The target is protein adenylyltransferase, a bacterial protein, and the binder is a nanobody; residues are numbered sequentially along each chain as shown.
Target: MVKYDVNDSSFDHKHGVLINKLGIKDPEELQSREKDRLVNAYKKAAEKYSENHAFSEKDVCDIHKLFLGDLYEWAGEYRTVDLSSENIRFCHAAYINNHMKDFSIELEALTPFTEDLNKEQILGRLGKIHGELIIIHPFRDGNGRFTRLLCDLLLMQANYLPMAVSEFYNTVFLKKYHEAIQEVWRAVDYSKLISLFDPLVSR
Starting binder: QVQLVESGGGLVQAGGSLRLSCAASGFTISFRIIAWYRQAPGKEREWVAAIIVIDGTTKYADSVKGRFTISRDNAKNTVYLQMNSLKPEDTAVYYCYVVFRGQYWGQGTQVTVSA

Backbone model:
Amino acid sequence: MVKYDVNDSSFDHKHGVLINKLGIKDPEELQSREKDRLVNAYKKAAEKYSENHAFSEKDVCDIHKLFLGDLYEWAGEYRTVDLSSENIRFCHAAYINNHMKDFSIELEALTPFTEDLNKEQILGRLGKIHGELIIIHPFRDGNGRFTRLLCDLLLMQANYLPMAVSEFYNTVFLKKYHEAIQEVWRAVDYSKLISLFDPLVSR
Amino acid sequence: QVQLVESGGGLVQAGGSLRLSCAASGFTISFRIIAWYRQAPGKEREWVAAIIVIDGTTKYADSVKGRFTISRDNAKNTVYLQMNSLKPEDTAVYYCYVVFRGQYWGQGTQVTVSA
Repeated sequence: MVKYDVNDSSFDHKHGVLINKLGIKDPEELQSREKDRLVNAYKKAAEKYSENHAFSEKDVCDIHKLFLGDLYEWAGEYRTVDLSSENIRFCHAAYINNHMKDFSIELEALTPFTEDLNKEQILGRLGKIHGELIIIHPFRDGNGRFTRLLCDLLLMQANYLPMAVSEFYNTVFLKKYHEAIQEVWRAVDYSKLISLFDPLVSR
Repeated sequence: QVQLVESGGGLVQAGGSLRLSCAASGFTISFRIIAWYRQAPGKEREWVAAIIVIDGTTKYADSVKGRFTISRDNAKNTVYLQMNSLKPEDTAVYYCYVVFRGQYWGQGTQVTVSA
């Protein structure tokens, strides 16, 4: 299934893969390399960002680059092409800078996640940060995975476990997740997303 | 359409109290961070207080801490600024502010504190 409805020079249409620094043409090999990079990015990010770190727009870009910088030239840089997927049209590329600036004002006010926050407070902030980043969709690819990485860093600041990533491969969960993201997009309402995350957030 | 409407300003003697209201429309305040700013004549607009509505956390500038209280009423979609022990230096136009996929300001309400 085509991930995004876009036509740009970053995609190798002959081989069906994103053009990458390693020259990989096999989609399964590229996916495997991205998986390995994600595991390494979790480890490096946990070492880089302290429990008291307030996250900025620069940190968002740095985390994405930490994830995909070894694979893609565009890692950590905002996309210049519009993206859409099925029932969602993400932020127009021309407005990403402004929307990320606005998002960072809220991000800096909501972070770090401190241990004195109760679970309801954690879920409210988490759902808002996650939902807004997904709707903005600032990068060419990796938006879902980098957003989950950032959210897991925030959970760890408050001494919570990372969310169970296996649920994001569950078909029933994914359907509910997409419906929740639709509600964020249409109505700026994070309630469904918060409810979906509730059983995944624990100490 | 996102709109913020301040009310409750006026003339008050030093030591008195006022309660400002910020009525929001076009969005629900429940998930937002709502702030109050003020601007005195000839000065830059300065931050006064904020509330993270979703979790009730409040923050205050040092100059108003202990005298001002920010609160909300989600059912009325409104944020309040209770201002006690007012001083002449609190004289300013008070603005409500939100980030909601853009930055939005109210039109402001004048507060004048006479000696």
Everything reported here is computed, not measured: the complexes are predicted structures, and each verdict of better or worse comes from a model's score of the interface, never from an assay.

The first variant carried I52→N/G102→N, one edit in CDR2 and one in CDR3. It rendered the binder far less sticky toward the target, by prediction, so the starting design remained the best design so far. Before the edits, I52 packed against the target's L110, and the backbone of G102 hydrogen-bonded to the target's D102. Afterward the model could not settle on a trustworthy placement, so no new contacts can be read. Swapping a greasy side chain for a polar amide beside a leucine probably hurt, but the two edits were not separated.

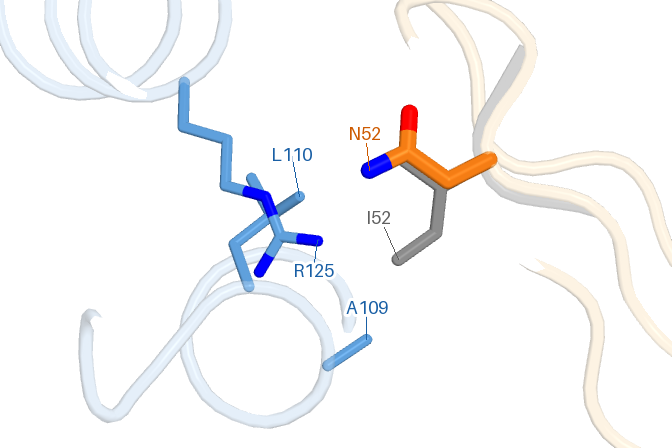
Close-up of I52→N, laid onto the earlier design's pose, near the target's A109, L110 and R125, with the old side chain in gray, the new one in orange and the target's residues in blue. Only one of the repeated predictions is pictured each time, with dashes for its possible hydrogen bonds; some don't hold up in repeat predictions, and the text doesn't count them.

Next came V99→E/Q103→F, both in CDR3. With these edits the complex was predicted to form far less readily, and neither was kept. V99 had packed against the target's D102, I105 and E106, while Q103 hydrogen-bonded to D102 and lay against I105. The variant gave no dependable pose. Glutamate at 99 would have put a negative charge near two acidic target residues, a likely source of repulsion, though the change at 103 may have contributed as well.

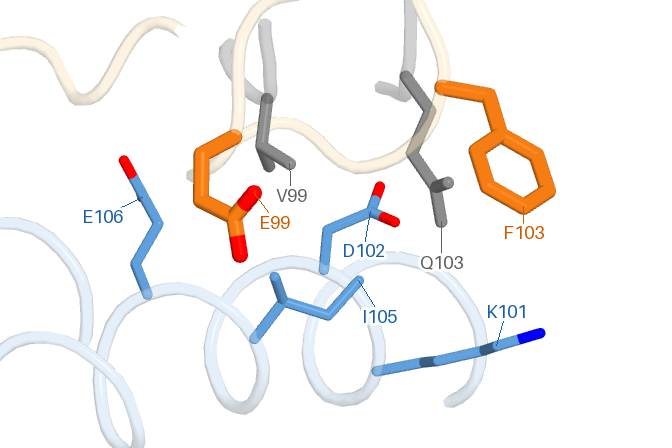
Close-up of V99→E/Q103→F, laid onto the earlier design's pose, near the target's K101, D102, I105 and E106.

The third variant made a single edit in CDR1, S30→R. Introducing it raised the binder's predicted affinity for the target, and R30 was carried forward. The serine had made no lasting contact with the target; the arginine hydrogen-bonded to the target's S191. A longer, polar side chain could reach a partner that serine did not, and that new bond may account for some of the gain.

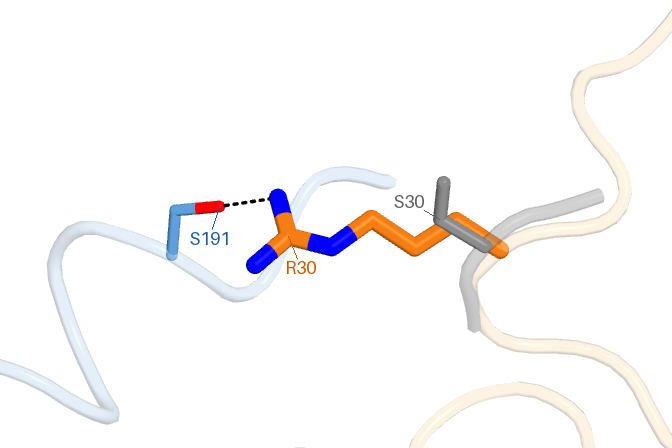
Close-up of S30→R near the target's S191.

The next variant paired two CDR2 edits, I52→V/T57→V. The pair weakened predicted affinity for the target, a plain loss rather than a collapse, and the best design so far stood. V52 still packed against the target's L110, as I52 had. T57 had hydrogen-bonded to the target's R125, whereas V57 only brushed against Q121 and R125. Valine's side chain cannot hydrogen-bond, so the missing bond is a reasonable suspect, but the slightly smaller residue at 52 was not tested alone.

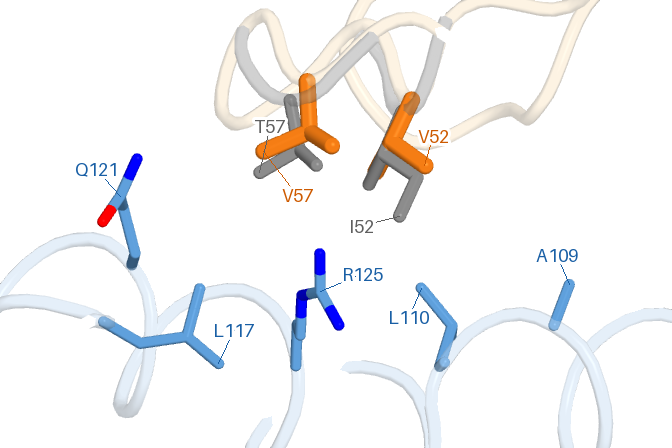
Close-up of I52→V/T57→V near the target's A109, L110, L117, Q121 and R125.

R32→K/Q103→G followed, in CDR1 and CDR3. Of the two, the best design so far was predicted to be much the better binder, and the variant was set aside. R32 had formed a salt bridge with the target's E106 and a hydrogen bond to Y190, while sitting close to K128, which carries the same charge. Q103 had packed against I105. No reliable pose came back. Lysine keeps the positive charge, but glycine leaves no side chain to cover I105, which may have been part of the damage.

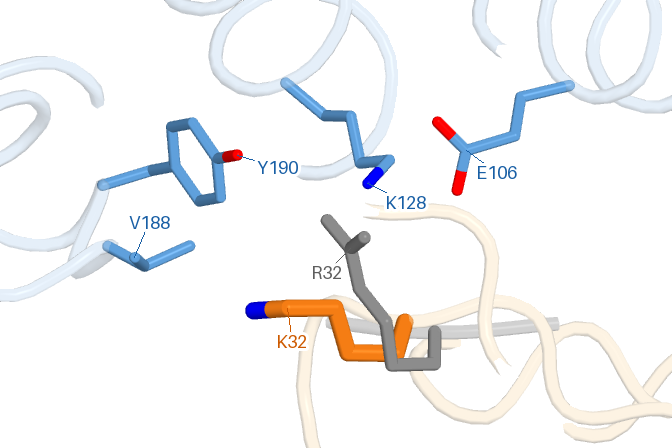
Close-up of R32→K near the target's E106, K128, V188 and Y190.

The next variant changed two CDR1 neighbors, R32→Q/I33→T. It was predicted to be no more or less sticky toward the target, and the best design so far was left unchanged. On paper much was given up: Q32 had only faint contact with E106, K128 and V188 in place of the salt bridge and hydrogen bond, and T33 only grazed E106, L110 and K128, where I33 had packed on the first two. One possible reason for the even result is that removing R32's charge also removed its repulsion from the target's K128.

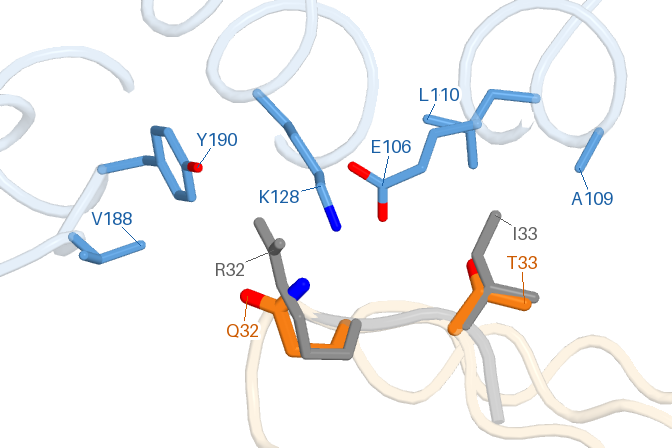
Close-up of R32→Q/I33→T near the target's E106, A109, L110, K128, V188 and Y190.

R32→P was then tried alone in CDR1. With it, the complex was predicted to form far less readily, and R32 stayed. P32 lost the salt bridge to E106 and the bond to Y190, keeping only slight contact with K128. The disturbance spread: R30 lost its hydrogen bond to S191, F31 its packing on D189, and I33 its packing on L110, while I54 and F100 newly packed on K128. Proline's rigid ring restricts the backbone, which probably shifted the loop.

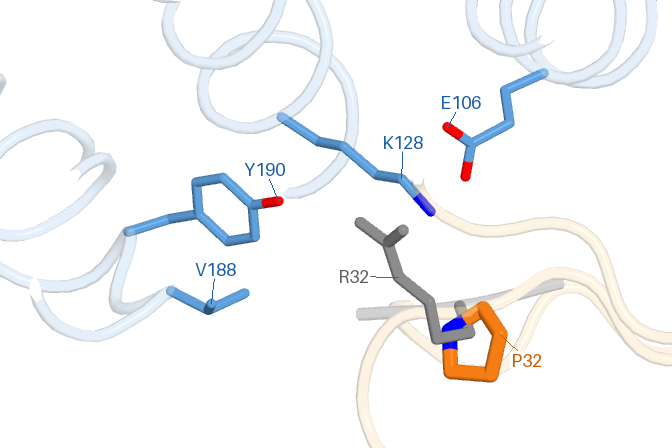
Close-up of R32→P near the target's E106, K128, V188 and Y190.

The following variant made one CDR3 edit, G102→F. Introducing it sharply lowered the binder's predicted affinity for the target, so G102 was retained. The backbone of the binder's G102 had hydrogen-bonded to the target's D102; with phenylalanine there, the model offered no pose worth trusting. The likeliest explanation is size, since a large aromatic side chain was forced into a spot where glycine had none.

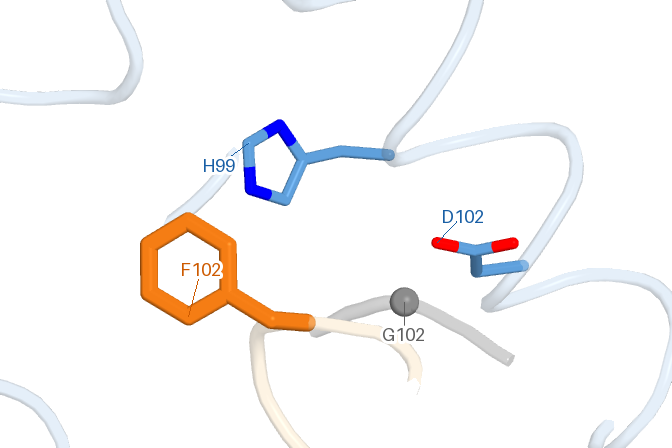
Close-up of G102→F near the target's H99 and D102.

R30→H/F100→V came next, in CDR1 and CDR3. The pair improved predicted affinity for the target, and both edits were carried forward. Yet the contacts became sparser: H30 lost the hydrogen bond R30 had made to S191 and held nothing steadily, and V100 only skimmed the target's V188, on which F100 had packed. The listed contacts do not explain the gain, nor do they show which edit brought it. They do suggest that neither lost contact was essential.

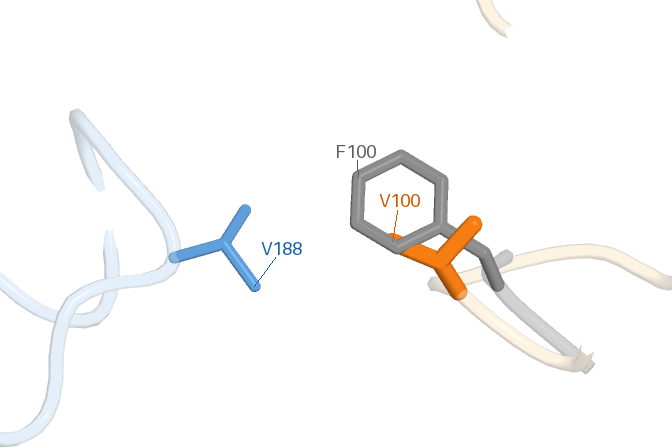
Close-up of F100→V near the target's V188.

The next variant joined I33→T in CDR1 with I52→F in CDR2. Of the two, the best design so far was again predicted to be the better binder, by a wide margin, and both isoleucines stayed. I33 had packed on the target's E106 and L110, and I52 on L110. No credible pose emerged for the variant. I33→T had been tolerated alongside R32→Q, so the bulkier phenylalanine at 52 draws suspicion, but the surrounding sequence had changed and the pair was never split.

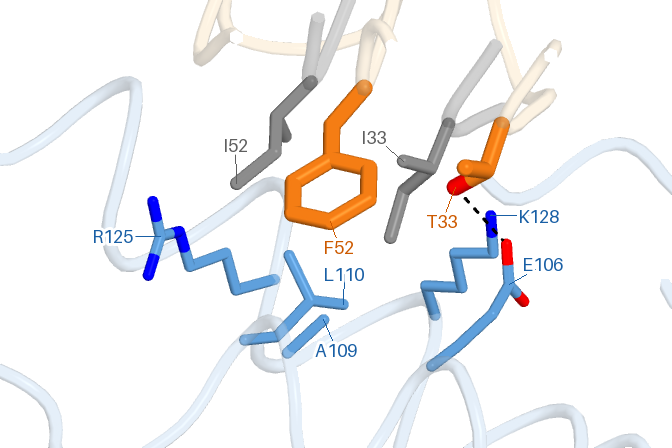
Close-up of I33→T/I52→F near the target's E106, A109, L110, R125 and K128.

Then F31→Y/R32→S altered adjacent CDR1 positions. The pair rendered the binder stickier toward the target, by prediction, and both edits were carried forward. Y31 kept the backbone hydrogen bond to the target's K128 and the packing on Y190, and added a hydrogen bond to D189, though it no longer packed on S191. S32 gave up R32's salt bridge to E106 and bond to Y190, leaving a light touch on K128. Tyrosine's hydroxyl adds a polar group to an aromatic ring, which plausibly suited D189; the share due to S32 is unknown.

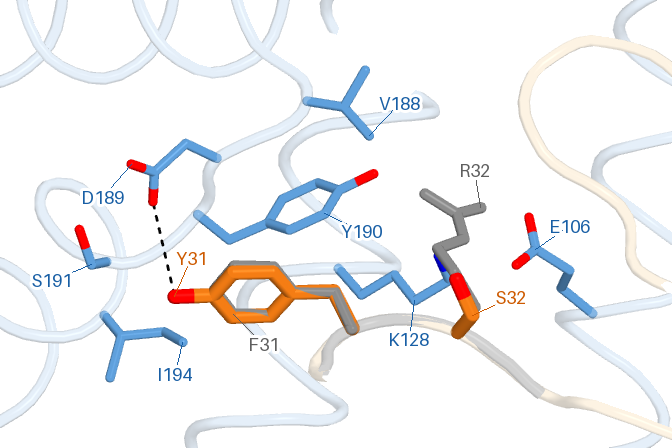
Close-up of F31→Y/R32→S near the target's E106, K128, V188, D189, Y190, S191 and I194.

Position 31 was then edited by itself, Y31→I. With isoleucine there, the complex was predicted to form far less readily, and Y31 was kept. I31 retained the backbone bond to K128 and packed on the target's V188 and Y190, but the hydrogen bond to D189 was gone. Isoleucine is greasy without being aromatic or able to hydrogen-bond through its side chain, so packing alone was apparently a poor substitute.

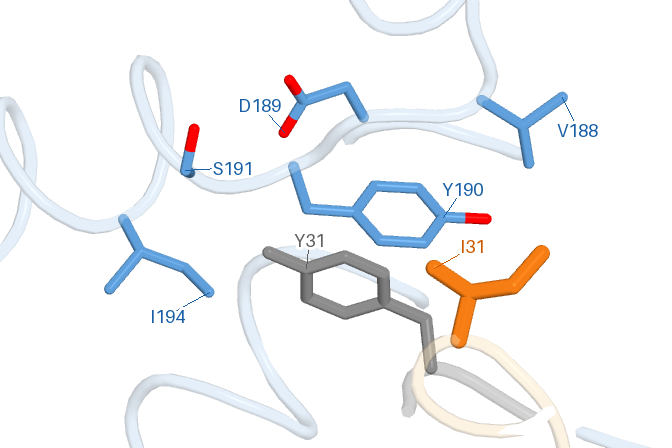
Close-up of Y31→I near the target's V188, D189, Y190, S191 and I194.

S32→G/K59→P combined a CDR1 edit with one in CDR2. Introducing the pair greatly lowered the binder's predicted affinity for the target, and neither edit was kept. G32, like S32, made only weak contact, now with E106 and K128. K59's side chain had hydrogen-bonded to the backbone of the target's A109; P59 held nothing. Elsewhere, Y31 lost its backbone bond to K128, and I33 and I52 lost their packing on L110, while Y31 gained packing on V188 and R101 on E132. Proline cannot replace lysine's long, charged side chain, but the glycine may also have loosened the loop.

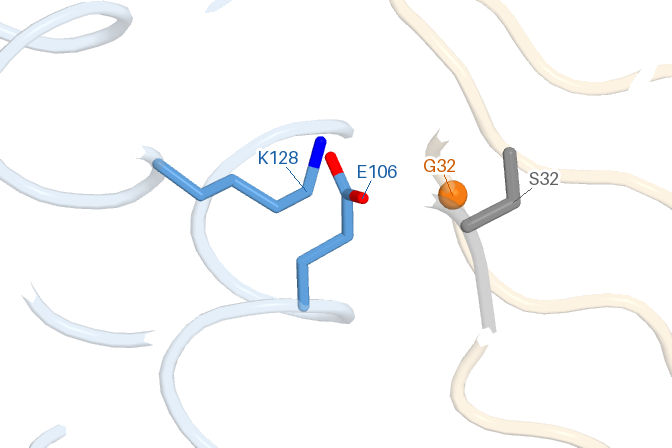
Close-up of S32→G near the target's E106 and K128.

R101→V, a lone CDR3 edit, followed. It severely weakened predicted affinity for the target, and the best design so far kept its arginine. R101 had formed a salt bridge with the target's E132, hydrogen-bonded to the backbone of V184 and W185, and packed on V188. The variant yielded no pose firm enough to interpret. Valine is short and uncharged, so it could not have supplied the salt bridge or the side-chain hydrogen bonds, a likely cause of the loss.

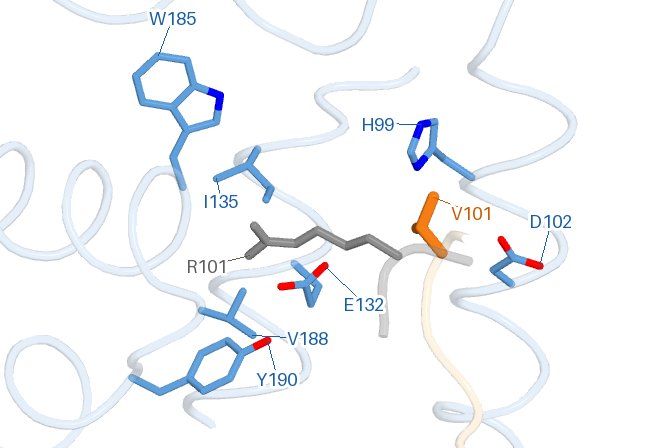
Close-up of R101→V, laid onto the earlier design's pose, near the target's H99, D102, E132, I135, W185, V188 and Y190.

I52→E/I54→G changed two CDR2 positions. Of the two, the best design so far was predicted to be far the better binder, and the variant was dropped. E52 still packed on L110 and even gained a salt bridge with the target's R125, but G54 lost I54's packing on G124. Y31's bond to D189, I33's packing on E106 and the backbone bond from D55 to Q121 vanished too. One new charge pair evidently did not offset the other changes, though the edits cannot be judged separately.

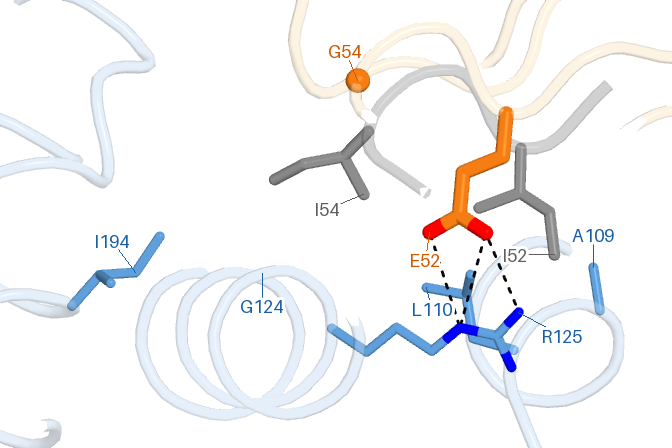
Close-up of I52→E/I54→G near the target's A109, L110, G124, R125 and I194.

The overall best was therefore the design carrying S30→H/F31→Y/R32→S/F100→V relative to the start, and it was predicted to bind far better than the starting design.
Final binder: QVQLVESGGGLVQAGGSLRLSCAASGFTIHYSIIAWYRQAPGKEREWVAAIIVIDGTTKYADSVKGRFTISRDNAKNTVYLQMNSLKPEDTAVYYCYVVVRGQYWGQGTQVTVSA

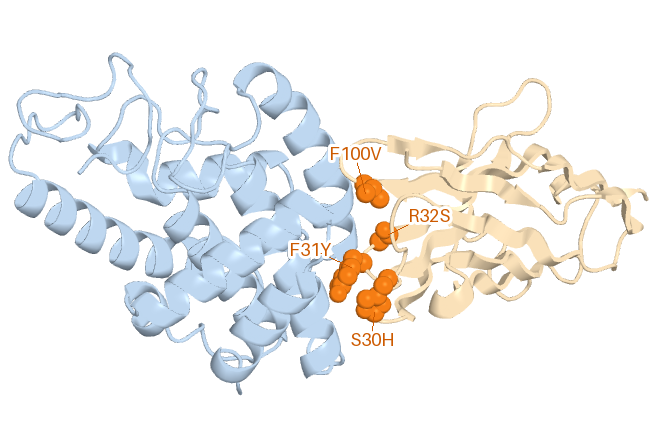
The whole final complex, with the target in pale blue, the binder in pale orange and the side chains that differ from the start shown as orange spheres.

For this target, the predictions favor an aromatic residue with a hydroxyl at position 31, where Y31 met D189 and Y190; isoleucine alone there cost a great deal. They favor arginine at 101, facing E132, and glycine at 102, where phenylalanine alone was heavily penalized. Position 32 did not need its salt bridge: serine sat in the best design, while proline was clearly harmful.

Other lessons are less certain because edits came together. Isoleucine at 52 suited the greasy surface of L110, and every pair that replaced it lost ground. I54, T57, K59, V99 and Q103 also look worth keeping, as each was replaced only in losing pairs. I33 is less clear, since threonine was tolerated in one pair and not in another. D55, which paired with R125, was never changed. The predictions advise against adding negative charge near D102 and E106, and against proline in the contacting loops. They also caution against counting contacts alone: positions 30 and 100 gave some up in a variant that still improved.